# Swapping side chains on a minibinder against ArsD

How can a small protein cover a surface that is partly oily and partly polar? This site on ArsD, an arsenical resistance operon repressor from Pleomorphomonas, mixes nonpolar side chains with threonines, a glutamine and a cysteine-bearing loop. A binder must shield the nonpolar atoms from water without leaving polar ones buried and unpaired.

Target sequence: MKIELYDRPTCCSRTVDPALFRVAEDLRLIAKCGVEVSRYSLARTPQAFTANAEVLKEMGTTMERLPITVVDGRIVAIGRYLSREELAQAIDIKLEC

Starting 82-residue binder: NNSEKLLSAKEIAKIMKEFAEQEPSLREMKRLARELSKRSKVPADIMLDIVDIFVEAIAEGEFSDEFYQRMVRLIEALAELN

Computed backbone of the complex, before any changes:
Amino acid sequence: MKIELYDRPTCCSRTVDPALFRVAEDLRLIAKCGVEVSRYSLARTPQAFTANAEVLKEMGTTMERLPITVVDGRIVAIGRYLSREELAQAIDIKLEC
Amino acid sequence: NNSEKLLSAKEIAKIMKEFAEQEPSLREMKRLARELSKRSKVPADIMLDIVDIFVEAIAEGEFSDEFYQRMVRLIEALAELN
């Protein structure tokens, strides 16, 4: 089981989505449950975006389609962060490991 | 200009790197993004976001040769979408 977050650019011209802080905590809890978690950012890991053709197609239309959440190679969210409940359902576990 | 040629991803990245090293204003970044988009298949709003990434990487000391080459490949891939 692997969850990947292709994060949105956070610099400069955009208001930080408060959901980012909740998702960061949720992903930390998911990792503690033994799920592989990767977080990618264009400022640090641009090659991850180039390597995923579906993500590249979405972001090439507009960067507002970031963030994108991928679970076991399937896009499960475009343009928003998932809630804790949505993440738990996507990975089929409880987040209180 | 009826003979304006498209810039390669490498040429775009070089212009962005030199530009970002000069600590440009938002207005200057928007102007560059529009001008580069006229000579690329990458839309201006995507181009502006890429300039922002270059500026951020330089400001945070994260601008390595490897990052630069990865950005060249990203720009090339984005241009190939259209």

All structures and outcomes here are computed, and nothing is measured in a lab. The binder faces the target with helices 3 and 4. Each round applies one or more swaps to the baseline, the best design so far, and is compared with it.

## Round 1: E56V/R70T

What happens when two charged binder residues become short and neutral?

Prediction: A large loss. In the baseline, E56 touches target C11 and R70 hydrogen-bonds to target Q47. The variant has no reliable placement on the target, and neither swap can be blamed alone.

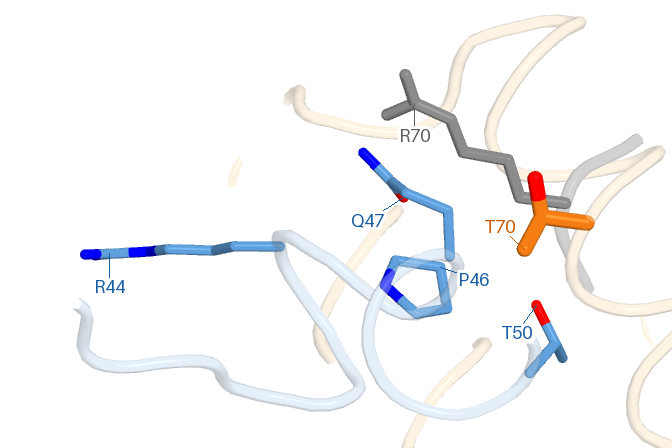
R70T near target R44, P46, Q47 and T50, with the old side chain gray, the new one orange and target residues blue. These views use one predicted model apiece and draw its polar contacts as dashes; the text follows the consensus of the predictions, so the two can differ.

## Round 2: R70I/A77I

How does helix 4 fare with two isoleucines?

Prediction: The loss is large. R70 meets target Q47 and A77 meets target L56, but after the swaps the binding position is uncertain. Branched bulk may fit poorly at either spot.

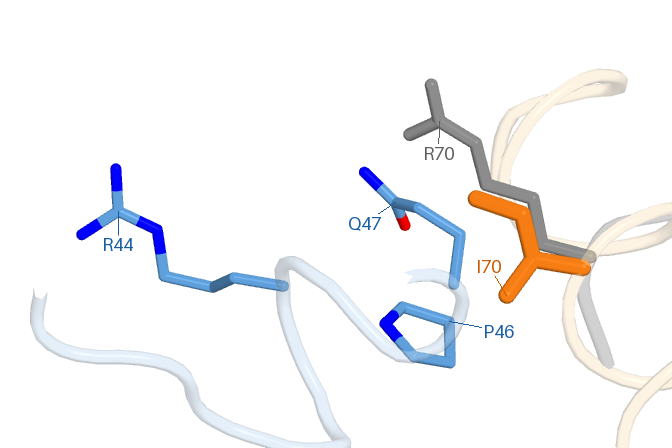
R70I, overlaid on the earlier pose, near target R44, P46 and Q47.

## Round 3: R70E

What does reversing the charge at binder position 70 do?

Prediction: It brings a gain. The hydrogen bond to target Q47 goes, and E70 rests against target P46 and Q47, while binder I46 leaves target T62. A negative charge may suit nearby target R44, though E70 forms no salt bridge. R70E joins the baseline.

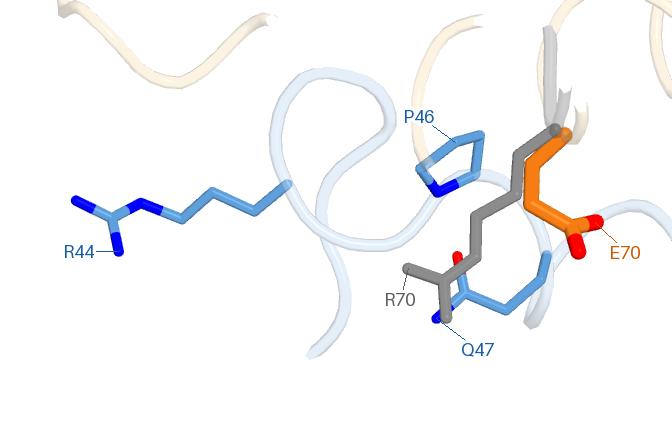
R70E near target R44, P46 and Q47.

## Round 4: I53Y

What follows from an aromatic ring at binder position 53?

Prediction: A large loss follows. I53 nestles against target L42 and A43, whereas the tyrosine variant finds no dependable fit. The ring is probably too big for this nonpolar spot.

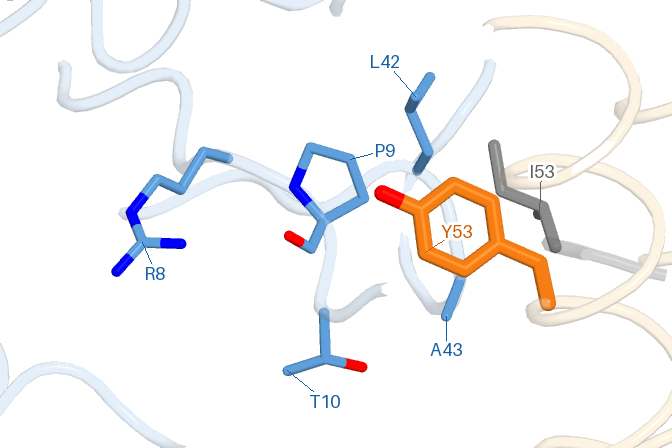
I53Y near target R8, P9, T10, L42 and A43.

## Round 5: L78F

How does phenylalanine compare with the binder's L78?

Prediction: The swap causes a large loss. Leucine lies against target L56, but the ring meets target M59, G60 and M63 instead. Despite new contacts elsewhere, binder D52 leaves target C11 and binder M71 leaves target P46, suggesting that the bulk shifts the binder.

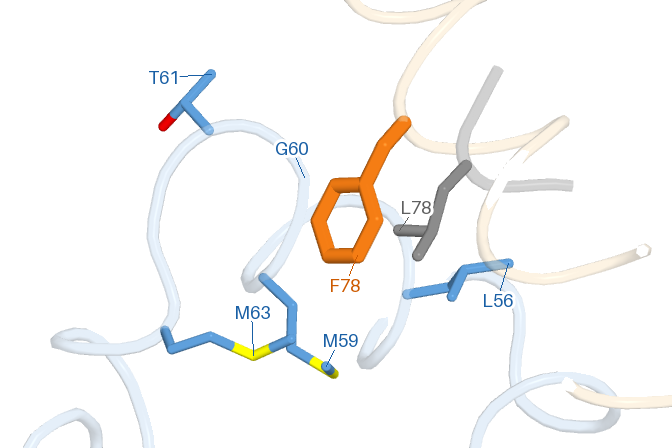
L78F near target L56, M59, G60, T61 and M63.

## Round 6: A77D

What does an acid do at binder position 77?

Prediction: A large loss. Aspartate touches target L56 as alanine does, but binder L78 loses that contact. A charge held against leucine probably sheds water with little compensation, and a new salt bridge from binder E60 to target R44 does not make up for it.

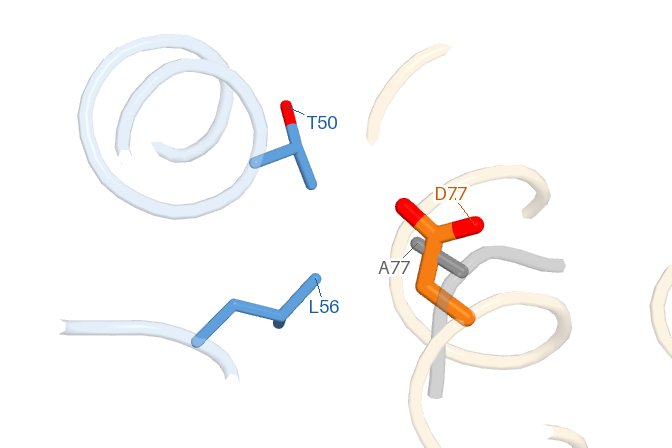
A77D near target T50 and L56.

## Round 7: L74A

What comes of trimming the binder's L74?

Prediction: The result is a large loss. L74 only grazes target L42, T50, L56 and M59, yet with alanine the complex cannot be placed reliably. Leucine may fill space between these residues or support the binder's own helices.

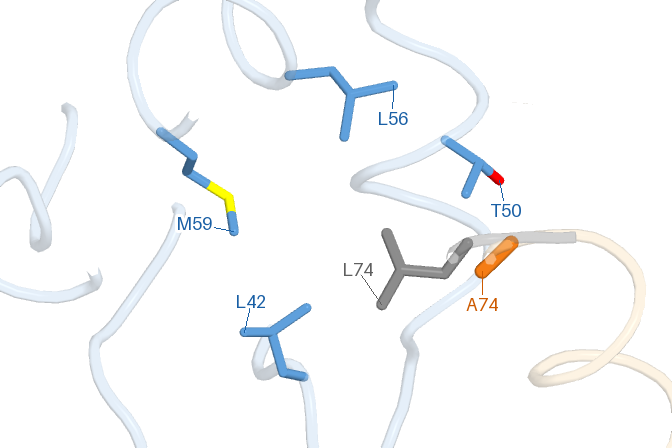
L74A near target L42, T50, L56 and M59.

## Round 8: L81M

How does methionine perform at binder position 81?

Prediction: It gives a loss. Both side chains touch target L56 and K57, but binder L78 now loses target L56. The flexible, unbranched methionine may seat the helix end less firmly.

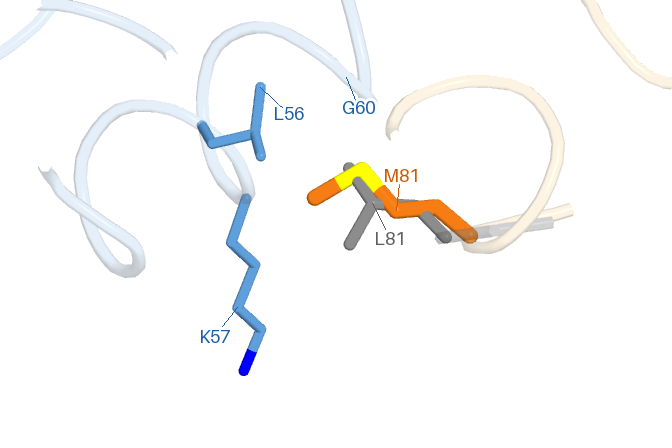
L81M near target L56, K57 and G60.

## Round 9: L81G

And with no side chain there?

Prediction: Here the loss is large, and no trustworthy arrangement emerges. Glycine removes the surface that meets target L56 and K57, and it may also fray the helix.

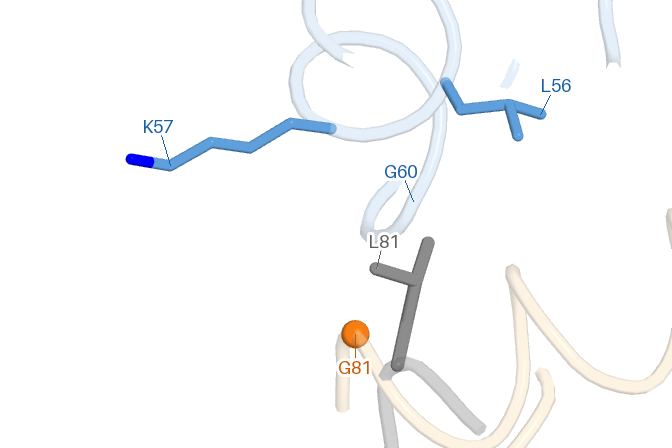
L81G near target L56, K57 and G60.

## Round 10: E4L/D52H

What happens when two binder acids are replaced together?

Prediction: The pair yields a gain. Position 4 has no lasting target contact before or after, and H52 only brushes target C11 and C12, where D52 sits against C11. Binder D45 and I46 pick up target T62, and binder D49 forms a salt bridge with target R8. Less negative charge beside the cysteines may help, but neither swap is isolated. Both enter the baseline.

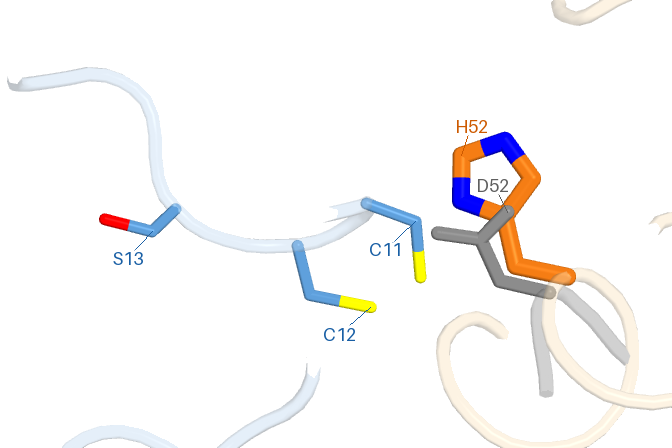
D52H near target C11, C12 and S13.

## Round 11: I46V

What is the effect of shortening the binder's I46 by one carbon?

Prediction: A large loss. Isoleucine covers target G60, T62 and M63, while valine misses M63. Binder D45 also loses its packing on target T62, and binder D49 its bridge to target R8. The extra carbon seems to help seat helix 3.

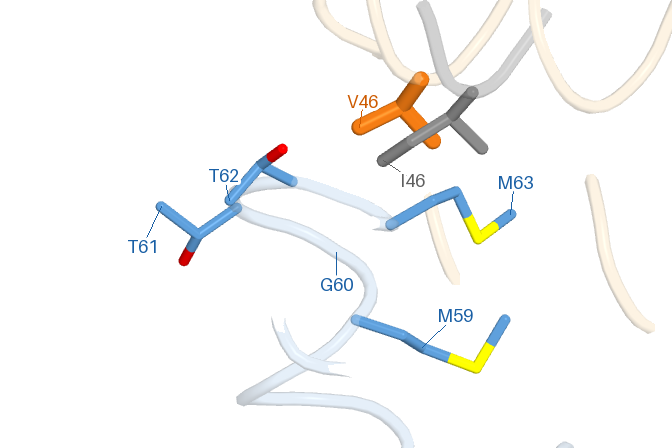
I46V near target M59, G60, T61, T62 and M63.

## Round 12: E56Q

How does an amide compare with the acid at binder position 56?

Prediction: The amide registers a loss. E56 lies against target C11, but Q56 merely skims target T10 and C11. Binder D45 loses contacts with target T62 and M63, and the bridge to target R8 breaks. Why these distant contacts change is unclear.

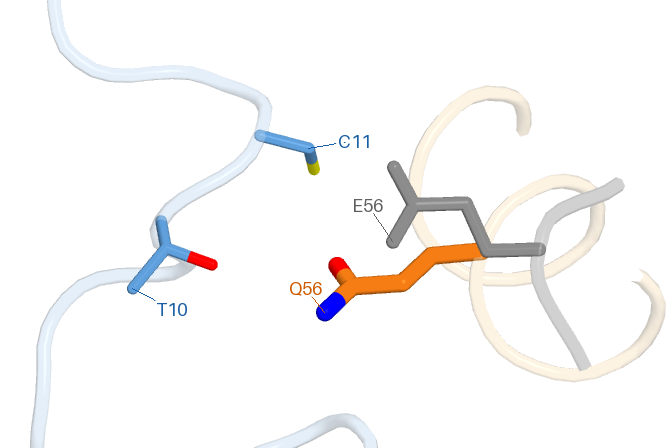
E56Q near target T10 and C11.

## Round 13: L4E/M71R

What if binder position 4 returns to glutamate while 71 becomes arginine?

Prediction: Together they produce a large loss. Position 4 still has no stable target contact. R71 keeps methionine's contact with target P46 and hydrogen-bonds to the backbone of target L42 and A43, but binder F67 leaves that proline. Disturbed nonpolar packing may be the cost, though the reversion could contribute.

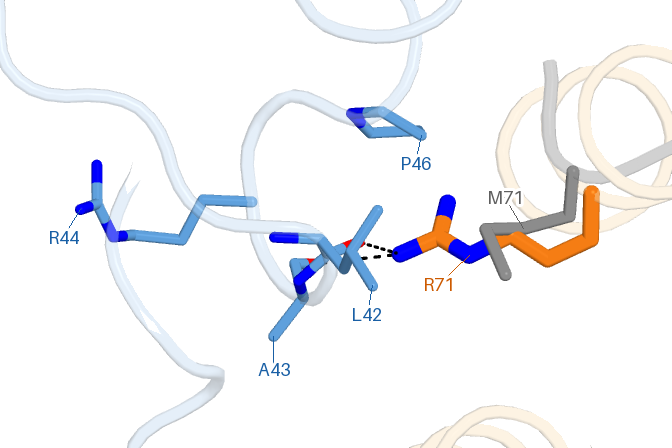
M71R near target L42, A43, R44 and P46.

## Round 14: D45E/I53T

How does helix 3 respond to a longer acid and a threonine?

Prediction: With a large loss, and no convincing placement. In the baseline, D45 hydrogen-bonds to target T62 and the M63 backbone, while I53 touches target P9, L42 and A43. Either misplaced hydrogen bonds or reduced nonpolar cover could be responsible.

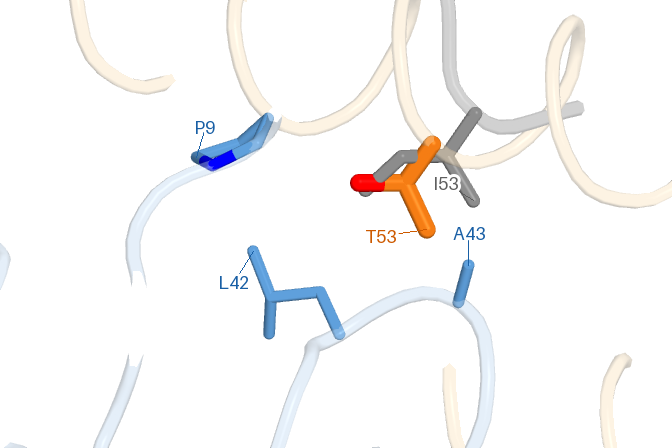
I53T near target P9, L42 and A43.

## Round 15: D45Y/I46L

What do tyrosine and leucine do at these neighbouring binder positions?

Prediction: They bring a loss. Y45 trades aspartate's hydrogen bonds for one to the target T61 backbone. L46 keeps target G60 and M63 but misses T62, and binder D49 loses its bridge to target R8. The helix seems to settle differently, through either swap or both.

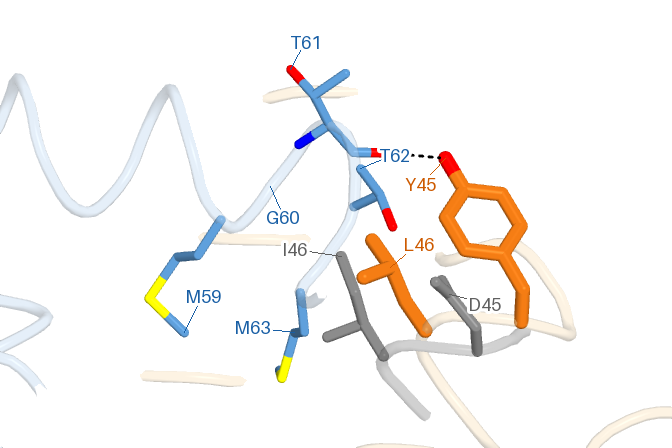
D45Y/I46L near target M59, G60, T61, T62 and M63.

## Round 16: L74N

What does a polar side chain do at binder position 74?

Prediction: A large loss results. Leucine lightly touches a mostly nonpolar patch including target L42, F49 and L56. The binder now docks differently, with N74 hydrogen-bonding to target Q47 and the backbone of A43 and R44. As with alanine, the original fit seems to need leucine's nonpolar bulk.

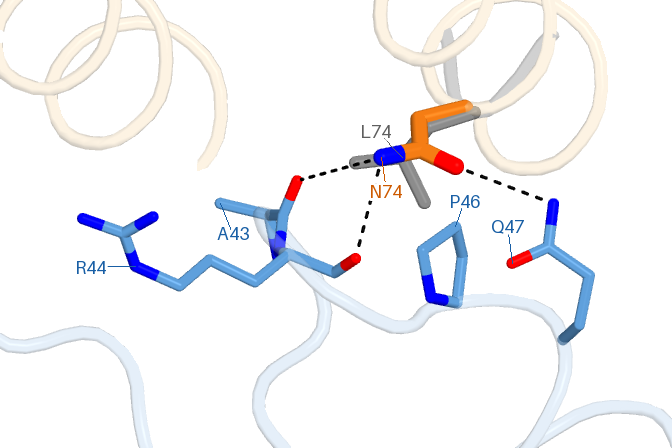
L74N near target A43, R44, P46 and Q47, with the old binder overlaid on the new pose.

## Round 17: D49E

What changes when the binder's D49 grows by one carbon?

Prediction: This is a gain. Aspartate bridges to target R8 and touches target C12 and M63. Glutamate gives up the bridge, lies against target P9 and M63, and hydrogen-bonds to target T10 and the backbone of T10 and C11. Its extra reach probably lets the carboxylate meet the loop's backbone NH groups. Binder L48 also gains target C11. D49E joins the baseline.

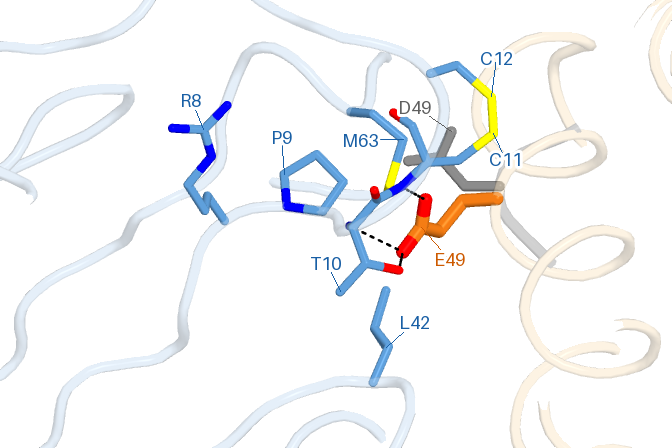
D49E near target R8, P9, T10, C11, C12, L42 and M63.

## Round 18: E49L

How does leucine fare in that same position?

Prediction: It shows a loss. L49 touches target P9, C12 and L42 but cannot make glutamate's hydrogen bonds, and binder L48 leaves target C11. The loop appears to prefer a polar partner here.

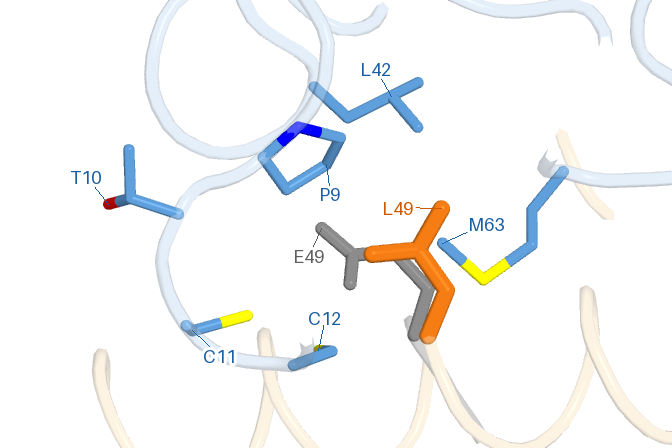
E49L near target P9, T10, C11, C12, L42 and M63.

## Round 19: I46F

What does a ring do at binder position 46?

Prediction: The outcome is a large loss. F46 adds target M59 and T61 to isoleucine's contacts, but binder E49 loses its hydrogen bonds to target T10. The ring may lever helix 3 away from the cysteine loop.

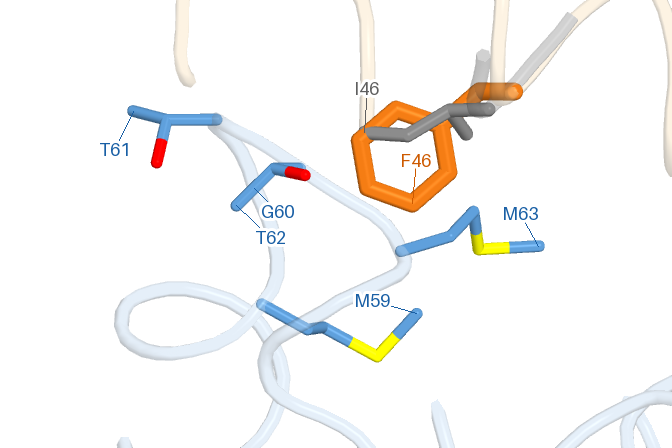
I46F near target M59, G60, T61, T62 and M63.

## The design with E4L/D49E/D52H/R70E

The best design comes from round 17. It shows a large predicted gain over the start, and its interface is modelled with confidence.

Final sequence: NNSLKLLSAKEIAKIMKEFAEQEPSLREMKRLARELSKRSKVPADIMLEIVHIFVEAIAEGEFSDEFYQEMVRLIEALAELN

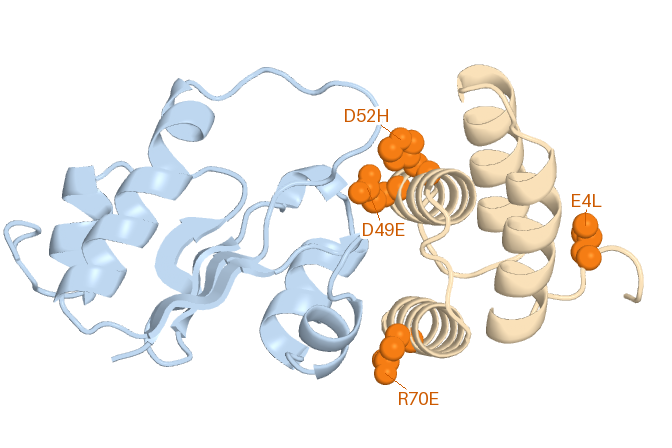
The final complex, with the target pale blue, the binder pale orange and side chains that differ from the start as orange spheres.

## What the predictions favor against ArsD

On binder helix 3, the predictions favor acids placed to accept hydrogen bonds: E49 at target T10 and C11 and, less certainly, D45 at target T62 and M63. They favor isoleucine at binder 46, against target G60, T62 and M63, and at binder 53, against target L42 and A43. Glutamate is preferred to glutamine at binder 56, while H52 is supported only together with L4.

On helix 4, they favor glutamate at binder 70 beside target Q47, and leucines at 74, 78 and 81 across target L42, L56 and K57. Binder F67 and M71 cover target P46.

They disfavor aromatic rings at binder 46, 53 and 78, smaller side chains at 46, 74 and 81, asparagine at 74 and aspartate at 77. An added contact is no guarantee of a predicted gain, especially when it disturbs those already in place.